Nanobody substitutions against a malvid glutaredoxin domain

This site on a glutaredoxin domain-containing protein from malvids poses a mixed chemical problem. Leucine, isoleucine and phenylalanine side chains lie among glutamines, glutamates and arginines, on helices that flank a stretch of strand. A binder has to cover the nonpolar patches without stranding the polar groups between them. The binding effects described here come from computed structures, and none has been measured.

Target sequence: MEKISKLLEDKPVVIFSMTSCCMSHTIKSLISGYGANPTVYELDEMSNGSEIERALVELGCNPTVPAVFIGQQLIGGANQLMSLQVRNQLGSVLRRAGAIWI

Starting nanobody: QVQLQESGGGLVQAGGSLRLSCAASRSISGIHYMNWYRQPPGMQRELVATINQVGFTNYADSVKGRFTISRDRARNTVYLQMNSLKPEDTGVYYCNAEDGPYAIDDVESYWGQGTQVTVSS

This is the structural model for those sequences.
């Protein structure tokens, strides 16, 4: 968990992904469309990627990636993020986290 | 559903220490926030400390530097280490779990029964 908390520090939006994950690009584009600047970590390109994967599984991520954090809290994967978008809640979540202003 | 049970309260002299425990009935690793609240005599319940699912903590100004919230994921237990206790720290301390991001309507909130902390001068 300490590895995840360090990666989230001072970053309003963080996406854990793998280079093979097509949904991560869609999620990044959606969040960027609100004016946010998401930080993406490609776990398969990181030396400690397996350790981070195990931590995400412990948090309940299934599938393990994409895993989206906004305001240092786990939103979930693609389904949870899309649910917020459909309910018109994603903008307010991003704003509360300081990822966007307006 | 999460059932929470506090323990570790009691009577302590000013300047002393107590460690409160909050045992959860299931895994707390995925729970977004675990919180400690307190209710002083004749006052409203107030937030004391919070720890999120990845370990970020926050504290009320009145307890910063004296209290530490922590979590043992393997034991499904959250702790409040209370040092340099003052009479104004007296009250019923409640463990609280909030399962869901703050900005959505689906936030589930669960409370323990409370444990009494009394700090004598």
């Amino acid at each position: 968990m300490e590895k995840i908390s360090k990666l989230l520090e001072d970053k309003p939006v963080v996406i854990f992904s793998m280079t093979s994950c097509c949904m991560s690009h869609t999620i990044k584009s959606l969040i960027s469309g609100y004016g946010a600047n998401p930080t993406v970590y490609e776990l398969d390109e990181m030396s400690n990627g397996s350790e981070i994967e195990r931590a995400l599984v412990e948090l309940g991520c299934n599938p393990t990636v994409p895993a989206v954090f906004i305001g240092q809290q786990l939103i979930g994967g693609a389904n949870q993020l899309m649910s917020l978008q459909v309910r018109n809640q994603l903008g307010s979540v991003l704003r509360r986290a300081g990822a966007i202003w307006i | 559903q999460v059932q929470l049970q506090e323990s570790g309260g009691g009577l302590v002299q000013a300047g002393g220490s107590l460690r409160l425990s909050c045992a959860a009935s299931r895994s707390i690793s995925g729970i977004h926030y675990m919180n400690w609240y307190r209710q002083p005599p004749g006052m409203q319940r107030e937030l004391v400390a919070t720890i999120n699912q990845v370990g970020f903590t926050n504290y009320a100004d009145s307890v910063k530097g004296r209290f530490t919230i922590s979590r043992d994921r393997a034991r499904n237990t959250v702790y409040l280490q209370m040092n340099s206790l003052k009479p104004e720290d007296t009250g019923v301390y409640y463990c609280n779990a909030e399962d869901g991001p703050y900005a959505i309507d689906d936030v589930e909130s669960y409370w323990g029964q409370g444990t009494q902390v009394t700090v004598s001068s």

Numbering is sequential along each chain, with no antibody scheme applied. Substitutions are always in the binder, and each design is compared with its parent, the best design so far.

In the starting model, the binder's His32 in CDR1 and Gln53 in CDR2 hydrogen-bond to the backbone of target Leu74, while Asn52 bonds to the backbone of target Gln72. Binder Val54 and Phe56 lie against the target's first helix, and CDR3 reaches toward target Leu84, Gln89 and Arg96.

Pro101Trp/Ile104Leu ranks worse than the starting design. In the parent's CDR3, Pro101 only grazes target Gln73, Leu74 and Ile75, and Ile104 rests on target Leu84 and Gln89. Tryptophan adds bulk and removes proline's backbone restraint, while leucine shifts the branch point of the side chain. Either could unsettle the loop, but the variant has no reliable pose to examine.

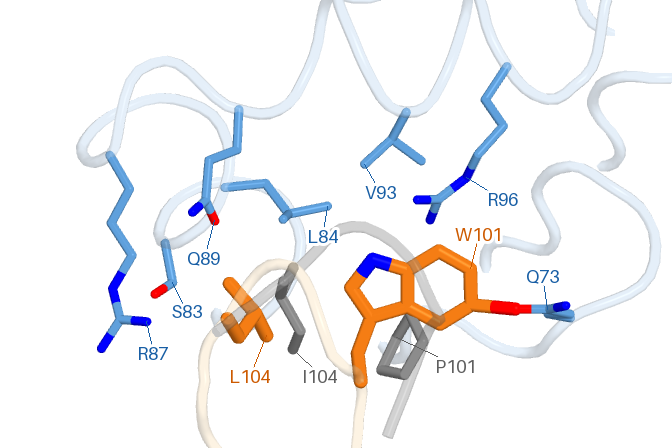
Pro101Trp/Ile104Leu near target Gln73, Leu84 and Gln89, with old side chains gray, new ones orange and target residues blue. Throughout, dashed lines are the polar contacts of just the one model drawn; the discussion ignores those that don't recur across predictions.

Phe56Leu/Asp106Gly is expected to reduce affinity. The ring of binder Phe56 spans target Ser5, Leu8, Glu9 and Gln72, whereas Asp106 in CDR3 has no consistent partner. Leucine is still hydrophobic but may cover less of this patch, and glycine may loosen CDR3. The variant's placement is too uncertain to tell.

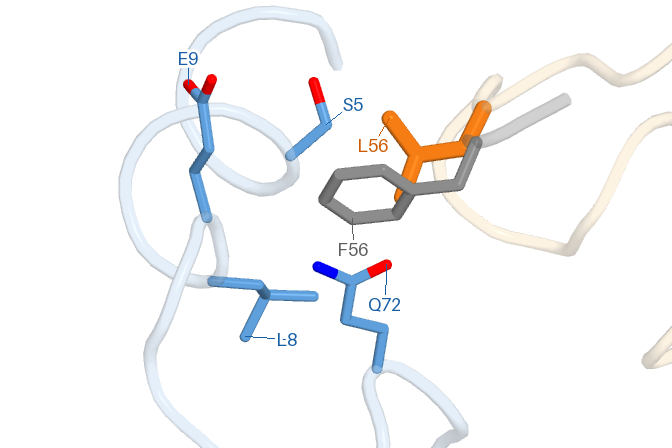
Phe56Leu beside target Ser5, Leu8, Glu9 and Gln72.

Asn52Tyr/Gly100Glu/Tyr102Ile also ranks worse. Tyrosine replaces the small amide that bonds to the backbone of target Gln72, glutamate puts a charge where the binder brushes target Gln73, and isoleucine removes the ring lying on target Arg96. No dependable binding mode emerges, so these possible costs cannot be separated.

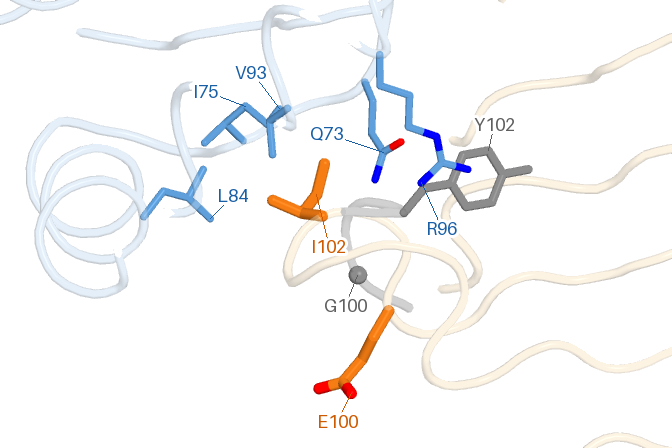
Tyr102Ile and Gly100Glu with target Gln73, Ile75 and Arg96.

With Phe56Lys/Asp106Asn, affinity is expected to fall. Lysine could in principle pair with target Glu9, but it gives up the flat face that covers target Leu8. Asparagine neutralizes a binder residue with no stable contact. The prediction settles on no pose and so offers no evidence of a new charge pair.

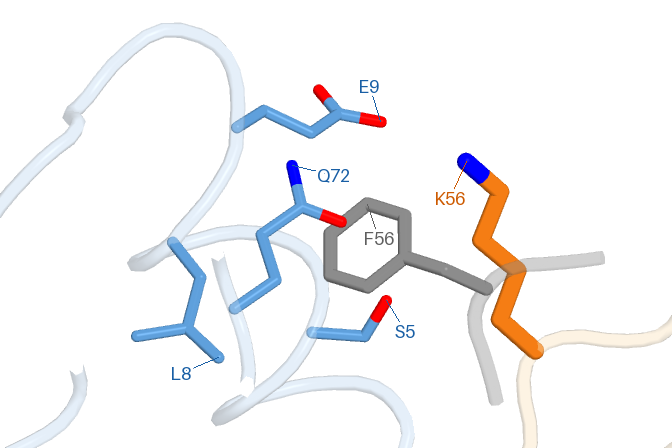
Phe56Lys among target Ser5, Leu8, Glu9 and Gln72.

Phe56Ile/Gly100Phe ranks below the parent. It takes an aromatic ring off the target's first helix and adds one in CDR3 beside target Gln73, and the resulting complex cannot be modelled reliably. The repeated losses suggest that binder position 56 prefers a ring, though each comes with a second substitution.

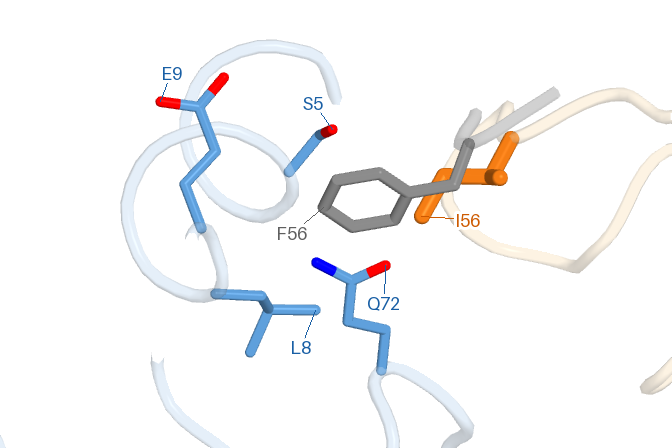
Phe56Ile next to target Ser5, Leu8, Glu9 and Gln72.

Ser29Leu/Ile104Gly is expected to reduce affinity. Binder Ser29 in CDR1 touches target Glu58, a charged neighbor that offers leucine little. Glycine at binder position 104 removes the side chain covering target Leu84. Both are plausible costs, although the variant's contacts remain unresolved.

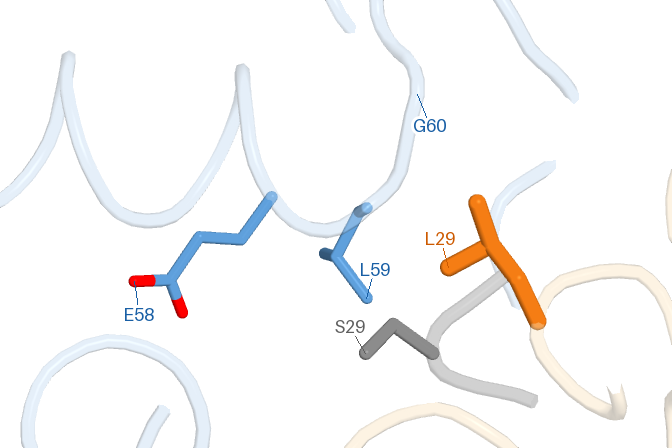
Ser29Leu near target Glu58, Leu59 and Gly60.

Gly100Arg/Tyr102Leu ranks worse as well. The parent's Tyr102 lies on target Arg96 and bonds through its backbone to that residue and to target Gln73. Leucine lacks the ring, and arginine brings bulk and positive charge into the same loop. Crowding or repulsion may be responsible, but there is no trustworthy pose to confirm either.

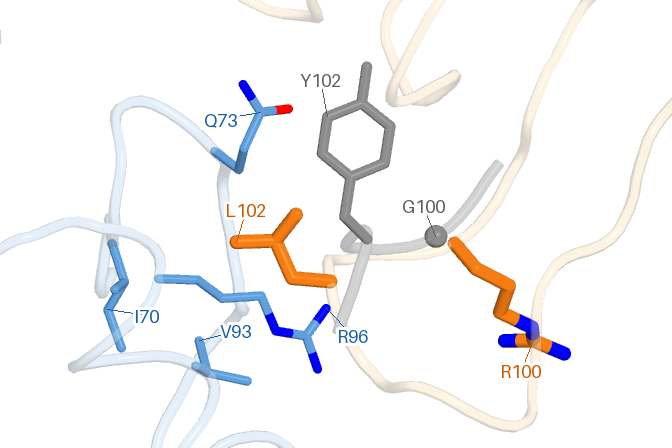
Tyr102Leu and Gly100Arg with target Gln73, Val93 and Arg96.

For Gln53Lys/Ile104Thr, the expectation is reduced affinity. Binder Gln53 sits against target Leu59 while bonding to the backbone of target Leu74. Lysine would put a charge between these leucines, and threonine offers target Leu84 less hydrocarbon than isoleucine does. The variant is not placed with confidence, leaving the cause open.

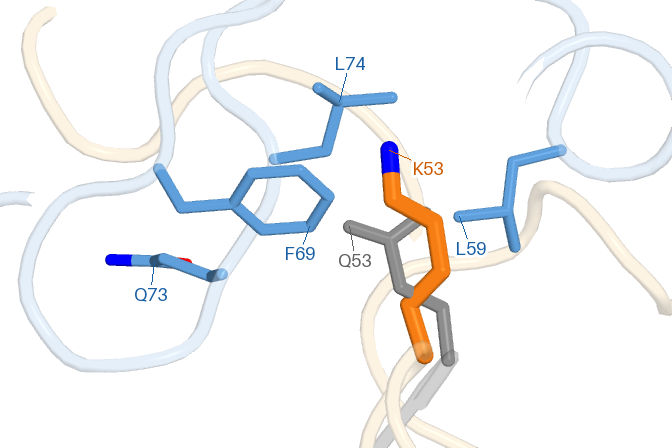
Gln53Lys laid onto the parent's pose, with target Leu59, Phe69 and Leu74.

Ser29Asn/Gly30Gln ranks far better and becomes the parent. Binder Gly30 scarcely reaches target Leu59, but Gln30 lies against both Leu59 and Gly60. Position 29 moves from target Glu58 to Met1. Elsewhere, binder Gln53 switches its hydrogen bond from the backbone of target Leu74 to that of Leu59, and Pro101 settles on target Gln73. Glutamine probably fills unused space with its methylenes while keeping a polar tip, though the credit belongs to the pair.

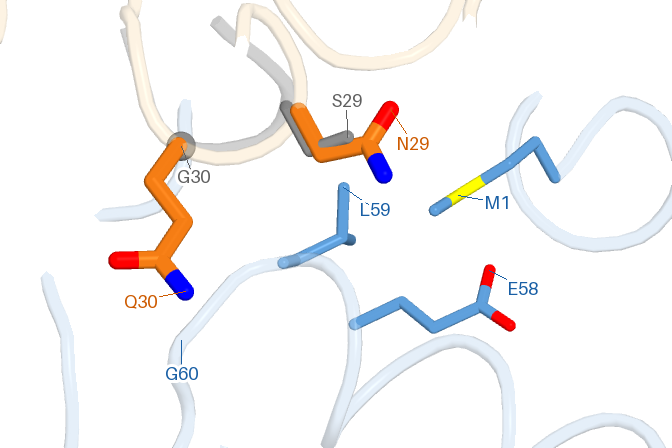
Ser29Asn/Gly30Gln beside target Met1, Glu58, Leu59 and Gly60.

Gln53Asn/Ile104Gly ranks far worse than this new parent. Asparagine keeps the amide but is a methylene shorter, perhaps too short to bond to the backbone of target Leu59 while lying against Leu59 and Leu74. Glycine again leaves nothing to cover target Leu84. With no credible pose, both explanations are inferences.

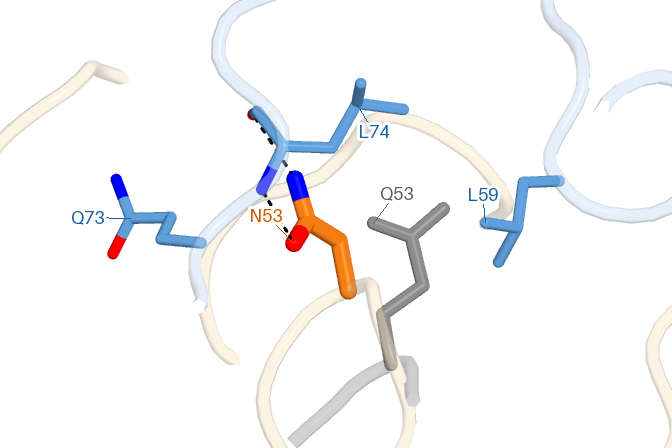
Gln53Asn with target Leu59, Gln73 and Leu74.

Tyr102Asp/Ile104Thr is expected to enhance affinity and is carried forward. Binder Asp102 keeps the backbone bond to target Gln73 and the packing on Arg96, and adds a salt bridge to that arginine. Thr104 still rests on target Leu84. Binder Asp105 now lies against target Gln89 and bonds to it through the backbone, while Pro101 loses its packing on target Gln73. A more polar CDR3 seems to suit this arginine-bearing surface. Threonine is evidently tolerated here, which casts suspicion on the lysine in Gln53Lys/Ile104Thr, although the parents differ.

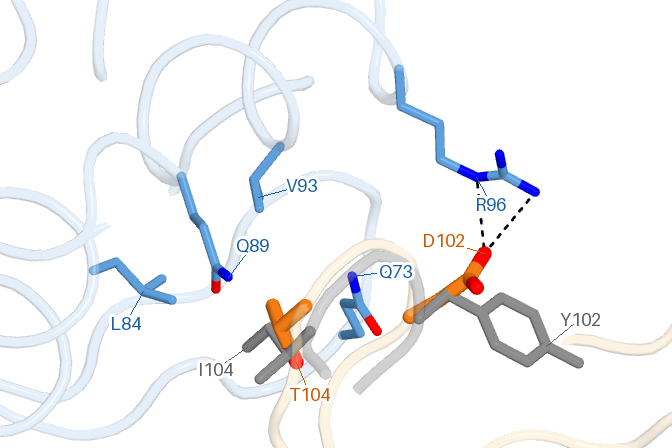
Tyr102Asp/Ile104Thr with target Gln73, Leu84, Gln89 and Arg96.

Asn29Arg/Thr104Glu/Asp106Gly ranks far worse. Binder Asn29, which in this parent only skims target Glu58 and Leu59, becomes an arginine that forms a salt bridge with Glu58. Glu104 leaves target Leu84 to touch Gln89 and hydrogen-bond to Ser92. Gly106 forfeits the parent's salt bridge to target Arg87, which binder Asp105 takes over while losing its backbone bond to target Gln89. Binder Val54 and Pro101 also lose packing, on target Ser5 and Ile75 respectively. The new polar contacts apparently fail to repay the lost nonpolar ones.

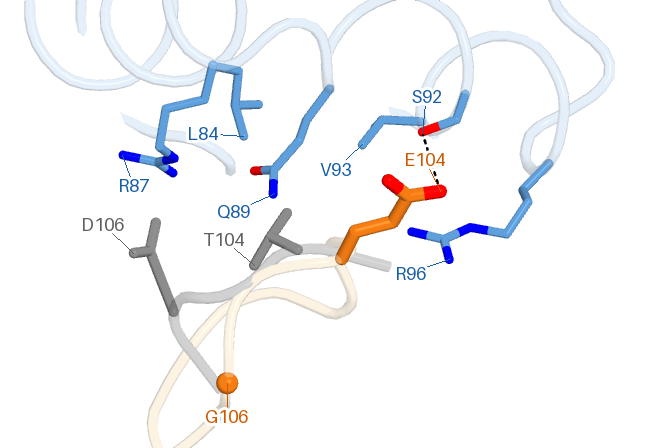
Thr104Glu and Asp106Gly near target Leu84, Arg87, Gln89 and Ser92.

Tyr33Lys/Phe56Ile/Asp106Tyr is expected to reduce affinity. Lysine drops the hydrogen bond that binder Tyr33 makes to target Gln73. Ile56 still touches target Ser5 and Gln72 but misses Leu8 and Glu9, supporting the idea that the ring's breadth matters. Tyr106 replaces the salt bridge to target Arg87 with a glancing contact. Some packing appears elsewhere, including binder Val54 on target Leu8, but seemingly too little to compensate.

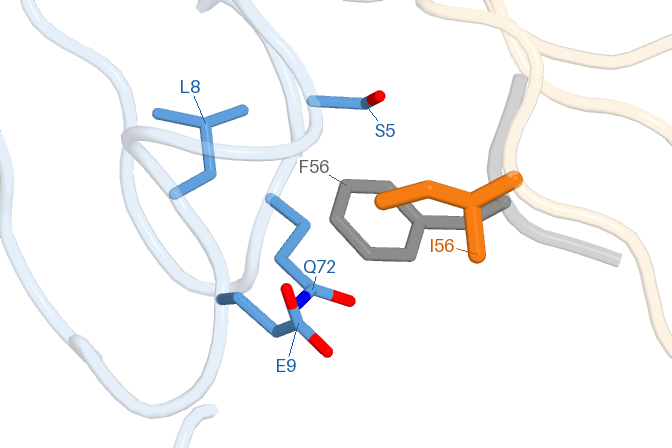
Phe56Ile against target Ser5, Leu8, Glu9 and Gln72.

Glu98Gln/Asp102Thr/Ala103Gly ranks better and takes over as parent. Binder Thr102 keeps the backbone bond to target Gln73 but gives up both the packing and the salt bridge with Arg96. Binder position 98 has no lasting contact before or after, position 103 stays at the fringe of target Val93 and Arg96, and Pro101 regains its packing on target Gln73. The contacts do not readily explain the gain, but they show that the Arg96 salt bridge is dispensable in this setting.

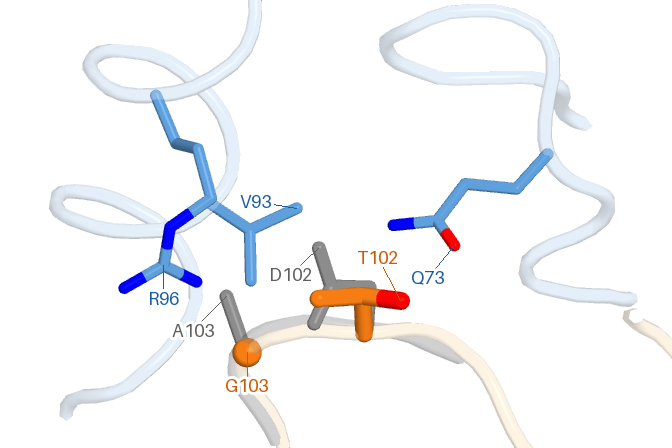
Asp102Thr and Ala103Gly beside target Gln73, Val93 and Arg96.

His32Phe/Gln53Phe is expected to reduce affinity greatly. In the parent, these binder side chains hydrogen-bond to the backbones of target Leu74 and Leu59, respectively. Phenylalanine can make neither bond, so despite the hydrophobic surroundings it may leave backbone groups buried without partners. The variant yields no convincing pose.

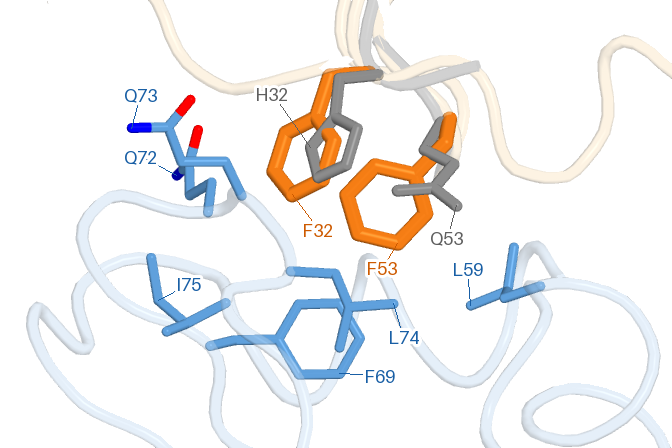
His32Phe/Gln53Phe laid onto the parent's pose, with target Leu59, Phe69 and Leu74.

Thr102Val/Thr104Phe ranks worse. Binder Val102 preserves the backbone bond to target Gln73, and Phe104 extends the packing from target Leu84 to Ile75 and Val93. However, binder Asp105 loses its backbone bond and packing with target Gln89, and Asp106 loses its salt bridge to target Arg87. The larger side chain may displace the following stretch of CDR3, though valine's share is unknown.

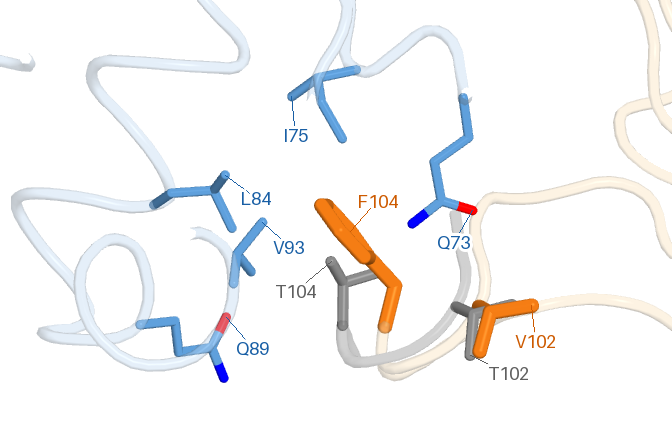
Thr102Val/Thr104Phe with target Gln73, Ile75, Leu84 and Val93.

Gln30Ile/Gln53Ile/Asp105Tyr ranks far worse. Binder Ile30 keeps contact with target Leu59 but not Gly60. Ile53 still lies on target Leu59 and Leu74, without the hydrogen bond. Tyr105 rests on target Arg87 and Gln89 but loses aspartate's hydrogen bonding to Gln89. The binder's framework Arg73 also comes off target Met1, and Pro101 off target Gln73. Hydrophobic contact alone appears a poor replacement for these polar residues.

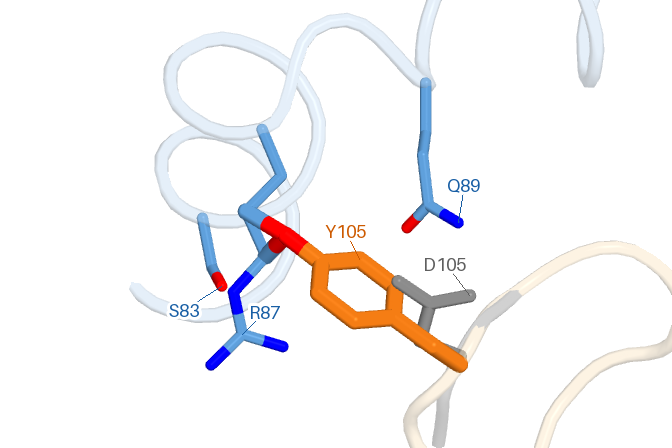
Asp105Tyr near target Ser83, Arg87 and Gln89.

The best design overall carries Ser29Asn/Gly30Gln/Glu98Gln/Tyr102Thr/Ala103Gly/Ile104Thr. It ranks far better than the starting nanobody, and its interface is predicted with confidence.

Final nanobody: QVQLQESGGGLVQAGGSLRLSCAASRSINQIHYMNWYRQPPGMQRELVATINQVGFTNYADSVKGRFTISRDRARNTVYLQMNSLKPEDTGVYYCNAQDGPTGTDDVESYWGQGTQVTVSS

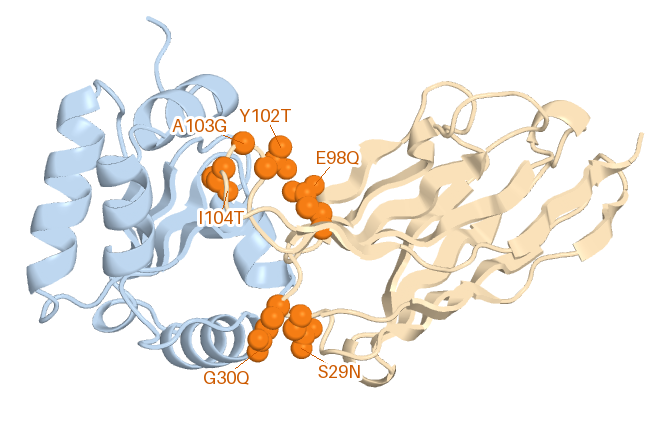
The whole final complex, with the target pale blue, the binder pale orange and side chains that differ from the start as orange spheres.

The predictions favor a binder that combines packing with hydrogen bonds to the target's backbone. His32, Asn52 and Gln53 supply these bonds at target Leu74, Gln72 and Leu59, and binder Tyr33 bonds to target Gln73. Every design that replaces Gln53 ranks worse, consistent with a need for a long, neutral amide. Binder Asn29 and Gln30 are favored as a pair near target Met1, Leu59 and Gly60. On the target's first helix, the models favor keeping binder Val54 and the aromatic Phe56.

In CDR3, the predictions favor Pro101 against target Gln73 and Ile75, a backbone bond from position 102 to target Gln73, and a modest side chain such as Thr104 on target Leu84. Binder Asp105 and Asp106 suit target Gln89 and Arg87. They disfavor replacing hydrogen-bonding residues with hydrophobic ones, putting glycine, glutamate or a large ring at binder position 104, and adding salt bridges at the expense of packing. Because every design combines substitutions, each preference at a single position remains an inference.